# Side-chain replacements in a nanobody against RuvC

The target was RuvC, an endonuclease that resolves Holliday junctions, from a candidate-phylum bacterium. The site was mostly helical, with a loop and the side chains of a strand also contributing.

Target sequence: MVILGIDPGTATTGYGVVETTPKLTWAAHGTIDTPKNKPAKDRLLLLEQGLRQLFKKYRPDLLCVERLYFFKNAKTALPVSEAKGVVLLVAAHTNVSLREFTPLQAKMAVTGYGKAQKIQVQRMVQQILGLTALPRPDDAADALALAIAGSVLTRSGK

Starting nanobody: ELQLVESGGGLVQAGGSLTVSCAASGRTSSIYAIGWSRQAPGKERELVAGIVLGRYINYADSVKGRFTISRDNAKNTLYLQMNSLKPEDTAMYYCAAYELRPDDDYDYEFVQYWGQGTQVTVSG

Folding the sequences together gives this model.
């Protein structure tokens, strides 16, 4: 099973791709970046195009995206919500199964500790996926954590 | 339901060693992570060490290189070997287990199981 994790943002959207069989392994991670000097509508279009390329390349069976219950920073709330809307629309067009996790849930899934610091999450992502270095940038690492959380839900009956 | 019982706590001198144990009984098939947390007086509970997905080990920075988590699946027992103990390690040590359940329609519940704790006191 191929799981795509997405950490949405208009300027930068993190993505992480994992395979669950025969064992949980890394396939890819990175960001979809859009120019900051472009109007939001153009950046959202570029995001959509980048997402469609990821779906074409990796053909995910499950999409895992961050659930937004609370915004602590008003400056980021609307752009993140807009980017997430694009992610949801692409998922609907492709009929991919979708699961949402709060940041707390993703941390719990990856580390067994909901108050884990970012570096602790990144170290566990590295260890679980067998990466030679800490995953970077942070948005891609967060997206890999979402994909790992998806794998916990789909645990093999092994 | 799952039951967790810690043992092996006590008083130890700084620089000393101690092993604490957690016996697990009951249903374990849906547990994706198990480990140790600790709570010192006046502080929040913090992760010490955990085993995620049956084999990936997570240590807090403050204990890395000094503490070793392990388990004996035949005895359903989790261990924490603590070496080079410091007064700062003084805390109630809790065994914890974590299950991720589907809750209802497209939602999920993290279920946490905690033991009663075992006190570790490091005199300095």
């Amino acid at each position: 099973m191929v799981i795509l994790g997405i950490d949405p943002g208009t300027a930068t959207t993190g993505y992480g791709v994992v395979e669950t069989t025969p064992k949980l392994t890394w396939a890819a991670h990175g960001t979809i970046d859009t120019p900051k000097n472009k109007p939001a509508k153009d950046r959202l279009l570029l995001l959509e195009q980048g997402l469609r390329q990821l779906f074409k390349k990796y053909r995910p069976d499950l999409l895992c995206v961050e659930r937004l219950y609370f915004f602590k920073n008003a400056k980021t709330a609307l752009p993140v919500s807009e980017a997430k809307g694009v992610v949801l629309l692409v998922a609907a067009h492709t009929n991919v199964s979708l699961r949402e996790f709060t940041p707390l849930q993703a941390k719990m899934a990856v580390t067994g500790y909901g108050k884990a610091q970012k570096i602790q999450v990144q170290r566990m992502v590295q260890q679980i996926l067998g990466l030679t270095a800490l995953p970077r940038p942070d948005d891609a690492a967060d997206a890999l954590a979402l994909a790992i959380a998806g794998s916990v839900l789909t645990r093999s009956g092994k | 339901e799952l039951q967790l019982v810690e043992s092996g706590g006590g008083l130890v001198q700084a620089g000393g060693s101690l092993t604490v144990s957690c016996a697990a009984s009951g249903r374990t098939s849906s547990i994706y992570a198990i480990g140790w947390s600790r709570q010192a007086p006046g502080k929040e509970r913090e992760l010490v060490a955990g085993i995620v997905l049956g084999r990936y080990i997570n240590y807090a920075d403050s204990v890395k290189g000094r503490f070793t988590i392990s388990r004996d699946n035949a005895k359903n027992t989790l261990y924490l070997q603590m070496n080079s103990l410091k007064p700062e390690d003084t805390a109630m040590y809790y065994c914890a287990a974590y299950e991720l359940r589907p809750d209802d329609d497209y939602d999920y519940e993290f279920v946490q199981y905690w033991g009663q704790g075992t006190q570790v006191t490091v005199s300095g």

Numbering runs sequentially along each chain and follows no antibody scheme. All structures and effects here came from a structural model, so they are plausible but untested. Each design was compared with the parent sequence, meaning the best one up to that point.

## V52G+F110Y

V52G+F110Y was predicted to bind far worse. In the parent sequence, CDR2 Val52 lay against target Val110, Thr111 and Met124, while CDR3 Phe110 covered target Gln105, Met108 and Ala109. The variant could not be placed reliably, and the damage could not be assigned to either replacement.

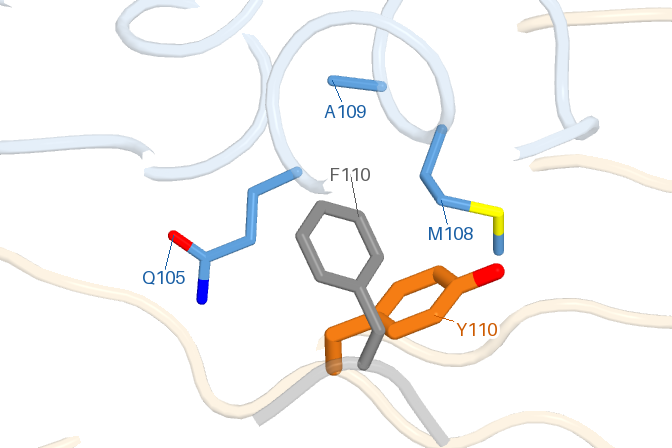
F110Y laid onto the parent pose by target Gln105, Met108 and Ala109, with the old side chain gray, the new orange and target residues blue. The close-ups each come from a single predicted structure, whose polar contacts are dashed; a bond that most other predictions lack is treated as absent in the text.

## Y56L

Y56L in CDR2 left predicted binding about level. Tyrosine had touched target Gln127 and Ile128 and hydrogen-bonded to the Ile128 backbone. Leucine kept only the Ile128 packing, but the pose shifted and binder Leu53 also reached Ile128, perhaps compensating.

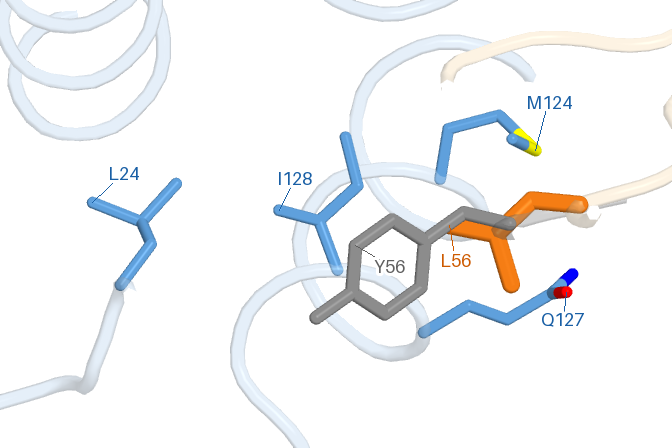
Y56L near target Met124, Gln127 and Ile128.

## N58H+Q112M

The predicted effect of N58H+Q112M was neutral. In CDR2, histidine preserved asparagine's hydrogen bond to the target Thr111 backbone and its contact with Met124, adding packing against Thr111. In CDR3, methionine lost glutamine's contact with target Met108. The pose moved, and neither replacement was kept.

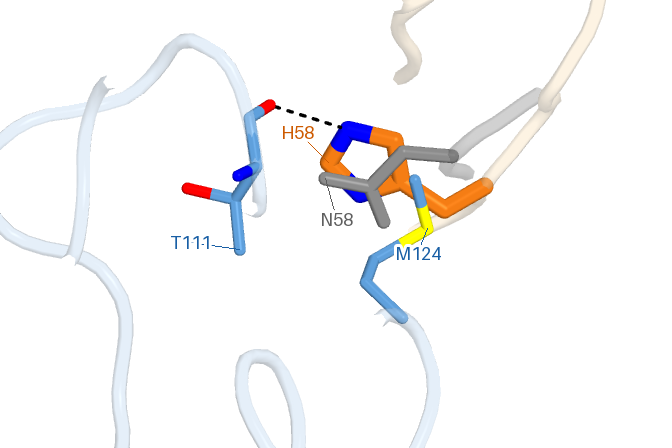
N58H beside target Thr111 and Met124.

## Y32N

Y32N in CDR1 was predicted to boost binding and entered the parent sequence. Tyrosine had contacted target Met108, Ala109 and Val152 and hydrogen-bonded to the Met108 backbone. Asparagine touched only Val152, while binder Leu53 gained target Ile128. Lost contacts hardly explain a gain, though the ring may have crowded this spot.

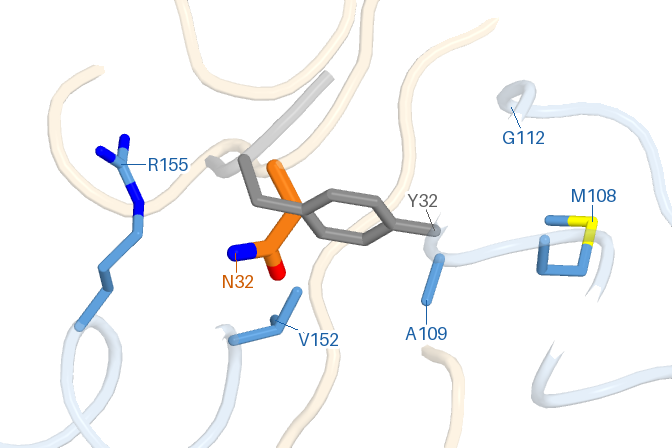
Y32N near target Met108, Ala109 and Val152.

## L53I+L100F

L53I+L100F tied with the parent sequence by the score. CDR2 residue 53 kept target Ile128 and traded Arg155 for Val152. In CDR3, Phe100 added target Gln105 and Ala109 to leucine's Val152 and Leu153. However, binder Phe110 lost target Gln105 and binder Val52 lost target Met124, so the larger ring seemed mainly to redistribute packing.

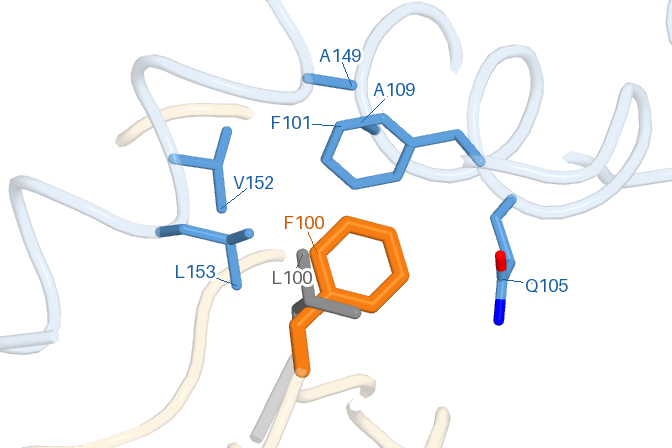
L100F among target Gln105, Ala109, Val152 and Leu153.

## N58R

N58R was predicted to diminish binding. Arginine stayed against target Met124 but gave up the hydrogen bond to the Thr111 backbone, and several CDR3 contacts disappeared. A long, charged side chain was probably a poor match for this partly nonpolar patch.

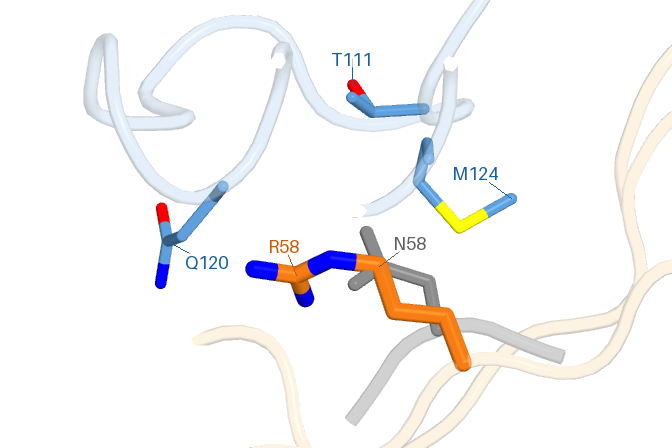
N58R beside target Thr111, Gln120 and Met124.

## Y56W+D107L

Y56W+D107L was far inferior by the score. Tryptophan touched target Gln127 and Ile128 as tyrosine had, although neighboring binder Ile57 lost its backbone hydrogen bond to Gln127. In CDR3, Asp107 had lacked a steady partner, and leucine only grazed target Arg67 and Arg99. Either the bulkier ring or removing an acid near arginines could have been responsible.

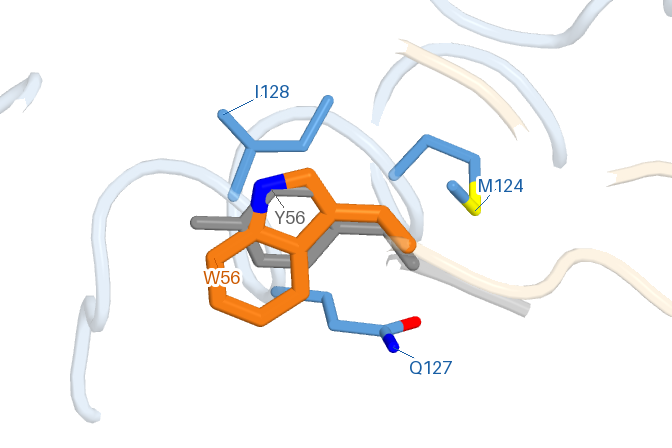
Y56W near target Met124, Gln127 and Ile128.

## N58Y+Y98V

N58Y+Y98V made little difference to predicted binding and was set aside. Tyr58 hydrogen-bonded to target Gln120 instead of Thr111 and lay against Gln120 and Met124. In CDR3, Val98 kept target Met108 and Gly112 but lost tyrosine's bonds to the Met108 and Ala109 backbones. Binder Asn32 picked up the Ala109 bond, so gains and losses may have canceled.

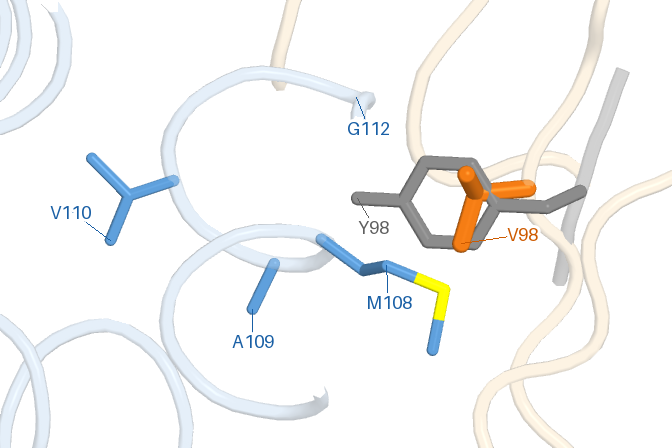
Y98V by target Met108, Ala109 and Gly112.

## N58L

N58L was predicted to bind better and was carried forward with Y32N. Leucine gave up the hydrogen bond to target Thr111 but nestled among Thr111, Gln120 and Met124. A nonpolar fit apparently outweighed that bond. Binder Gln112 and Trp114 also gained contacts with target loop residues Gly112 and Tyr113, respectively.

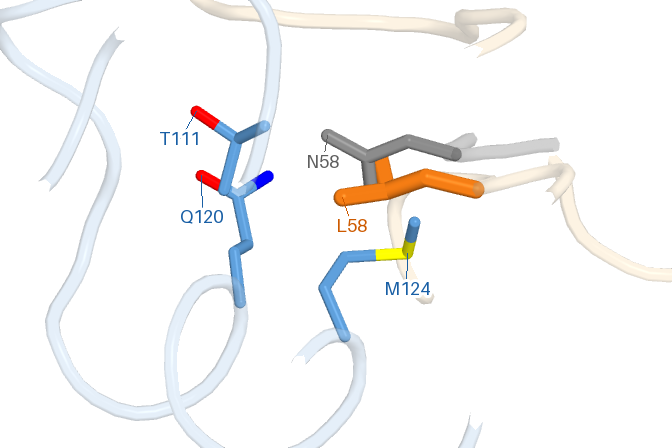
N58L among target Thr111, Gln120 and Met124.

## L53R

With L53R, predicted binding barely moved. Leucine had rested against target Arg155, whereas arginine reached target Ile128 and hydrogen-bonded to Ser151. It also put a positive charge near Arg155, and the new contacts brought no net benefit.

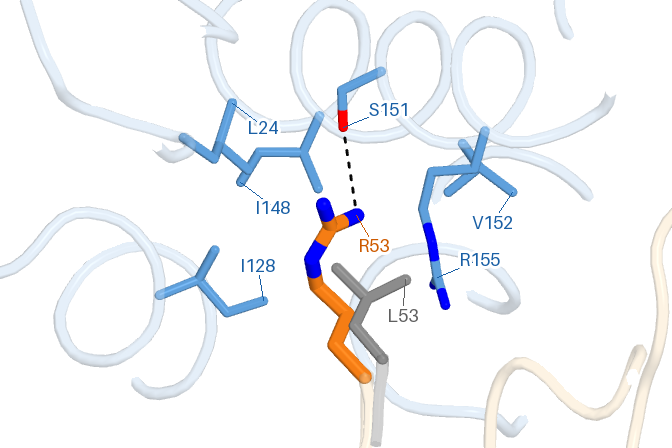
L53R near target Ile128, Ser151 and Arg155.

## V52R

The predicted effect of V52R was strongly negative. Valine had fitted against target Val110, Thr111 and Met124. Arginine lost Thr111 while hydrogen-bonding to the target backbone at Ala109 and Val110. Those bonds probably could not repay the cost of burying a large, charged group in a nonpolar spot.

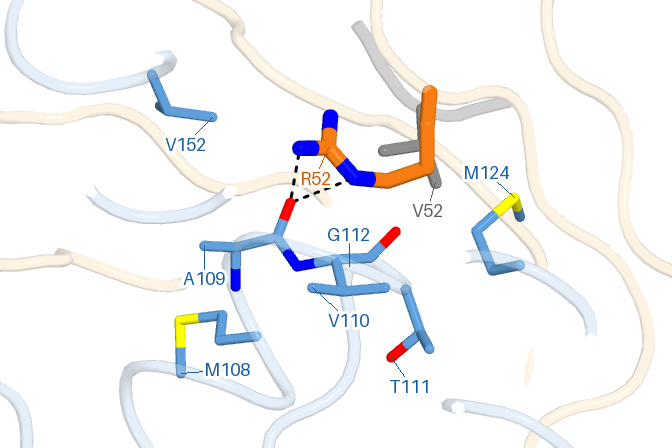
V52R among target Ala109, Val110, Thr111 and Met124.

## G54S+P102A

G54S+P102A was comparable to the parent sequence by the score. CDR2 position 54 had no lasting target contact with either residue, and CDR3 Ala102 merely brushed target Leu153, where proline had made no steady contact. Both positions appeared peripheral.

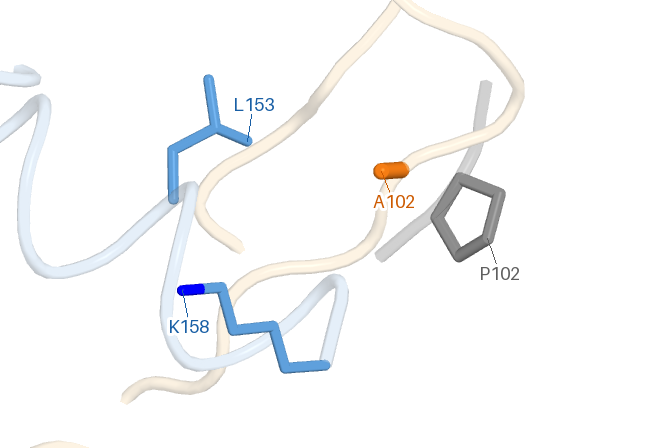
P102A near target Leu153 and Lys158.

## Y98A+Y106G

Y98A+Y106G was superior by the score, and both CDR3 replacements joined the parent sequence. Ala98 retained target Met108 and Gly112, while binder Asn32 took over tyrosine's hydrogen bond to the target Ala109 backbone. Framework Leu47 gained a backbone bond to target Gln120. Position 106 had no stable contact before or after. Removing bulk may have helped the nanobody settle, but neither replacement was tested alone.

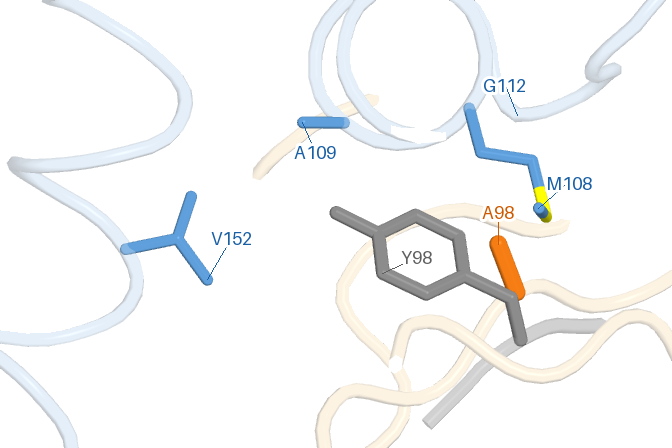
Y98A by target Met108, Ala109 and Gly112.

## L53R with Ala98 and Gly106

L53R, repeated on the updated parent sequence, again had a neutral predicted effect. Arginine kept leucine's contact with target Ile128 and added a hydrogen bond to Ser151, which perhaps only repaid the cost of shedding water.

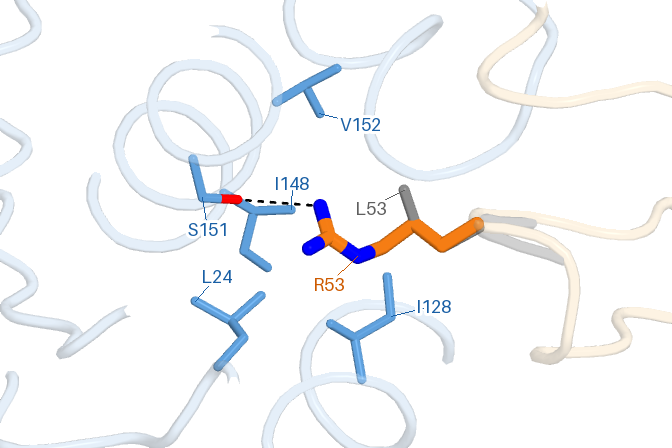
L53R beside target Ile128 and Ser151.

## Y56G

Y56G was predicted to bind worse. Tyrosine's packing against target Gln127 and Ile128 dwindled to glancing contact. The pose shifted, bringing binder Arg55 onto Ile128 but separating binder Leu47 from target Gln120 and binder Leu58 from target Thr111. Since leucine had been tolerated, position 56 seemed to need some bulk, though not necessarily a ring.

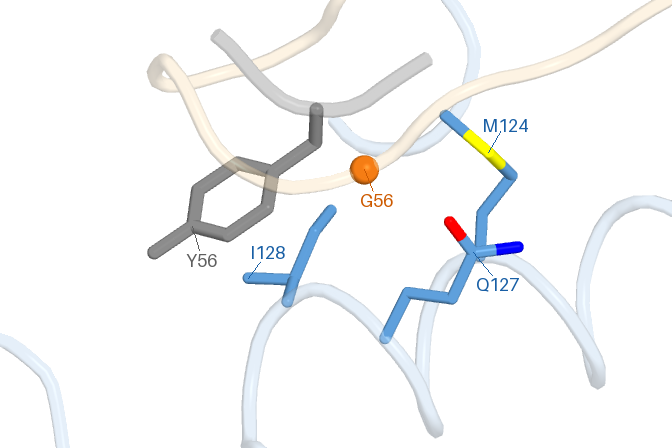
Y56G near target Met124, Gln127 and Ile128.

## V111W

V111W in CDR3 was predicted to diminish binding sharply. Valine had only skimmed target Met108, and the variant yielded no trustworthy pose, leaving no contacts to explain the result. Tryptophan may have crowded the interface or distorted CDR3.

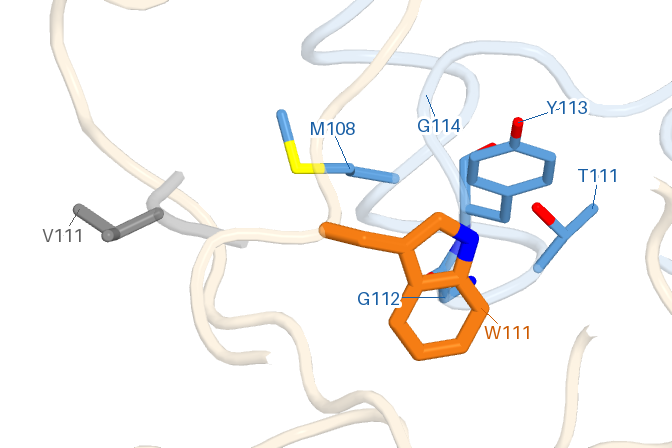
V111W laid onto the parent pose near target Met108, Gly112 and Tyr113.

## N32D

N32D was predicted to bind about as well as the parent sequence and was not kept. Aspartate retained target Val152 and exchanged the Ala109 backbone bond for salt bridges with target Arg155 and Lys158. The exchange was apparently even, perhaps because water competes for such charged groups.

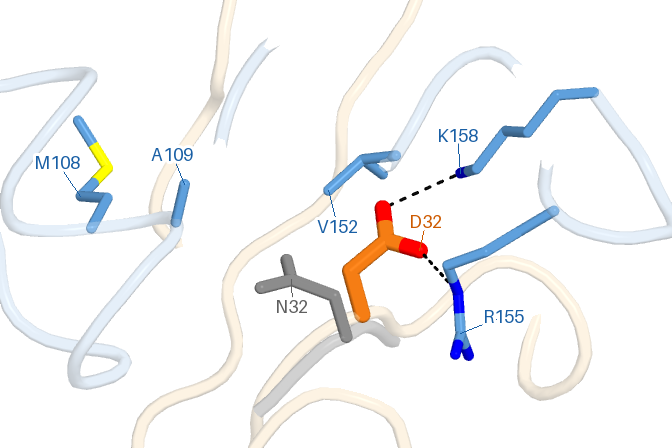
N32D near target Ala109, Val152, Arg155 and Lys158.

## The best design and what the predictions favored

The best design was Y32N+N58L+Y98A+Y106G, predicted to bind far better than the start, with a confidently modeled interface.

Final sequence: ELQLVESGGGLVQAGGSLTVSCAASGRTSSINAIGWSRQAPGKERELVAGIVLGRYILYADSVKGRFTISRDNAKNTLYLQMNSLKPEDTAMYYCAAAELRPDDDGDYEFVQYWGQGTQVTVSG

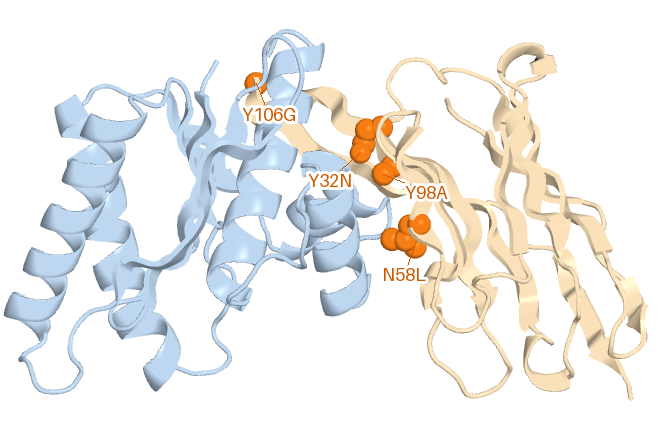
The final complex, with the target pale blue, the binder pale orange and side chains that differ from the start as orange spheres.

The predictions favored a largely nonpolar interface. In CDR2, compact Val52 and aliphatic Leu58 covered target Thr111 and Met124, while tyrosine or leucine at 56 met target Ile128. In CDR3, Leu100, Tyr108 and Phe110 covered the target surface spanning Met108, Val152 and Leu153, and Gln112 hydrogen-bonded to the target loop. Framework Asp61 supplied a salt bridge to target Arg123.

Nearby, the predictions preferred a small polar residue at binder position 32, and alanine at 98 paired with glycine at 106. They disfavored arginine at 52 or 58, glycine at 56, tryptophan at 111, and the pairs V52G+F110Y and Y56W+D107L. New polar contacts from Arg53 or Asp32 brought no predicted gain, suggesting that side-chain fit mattered more here than added bonds.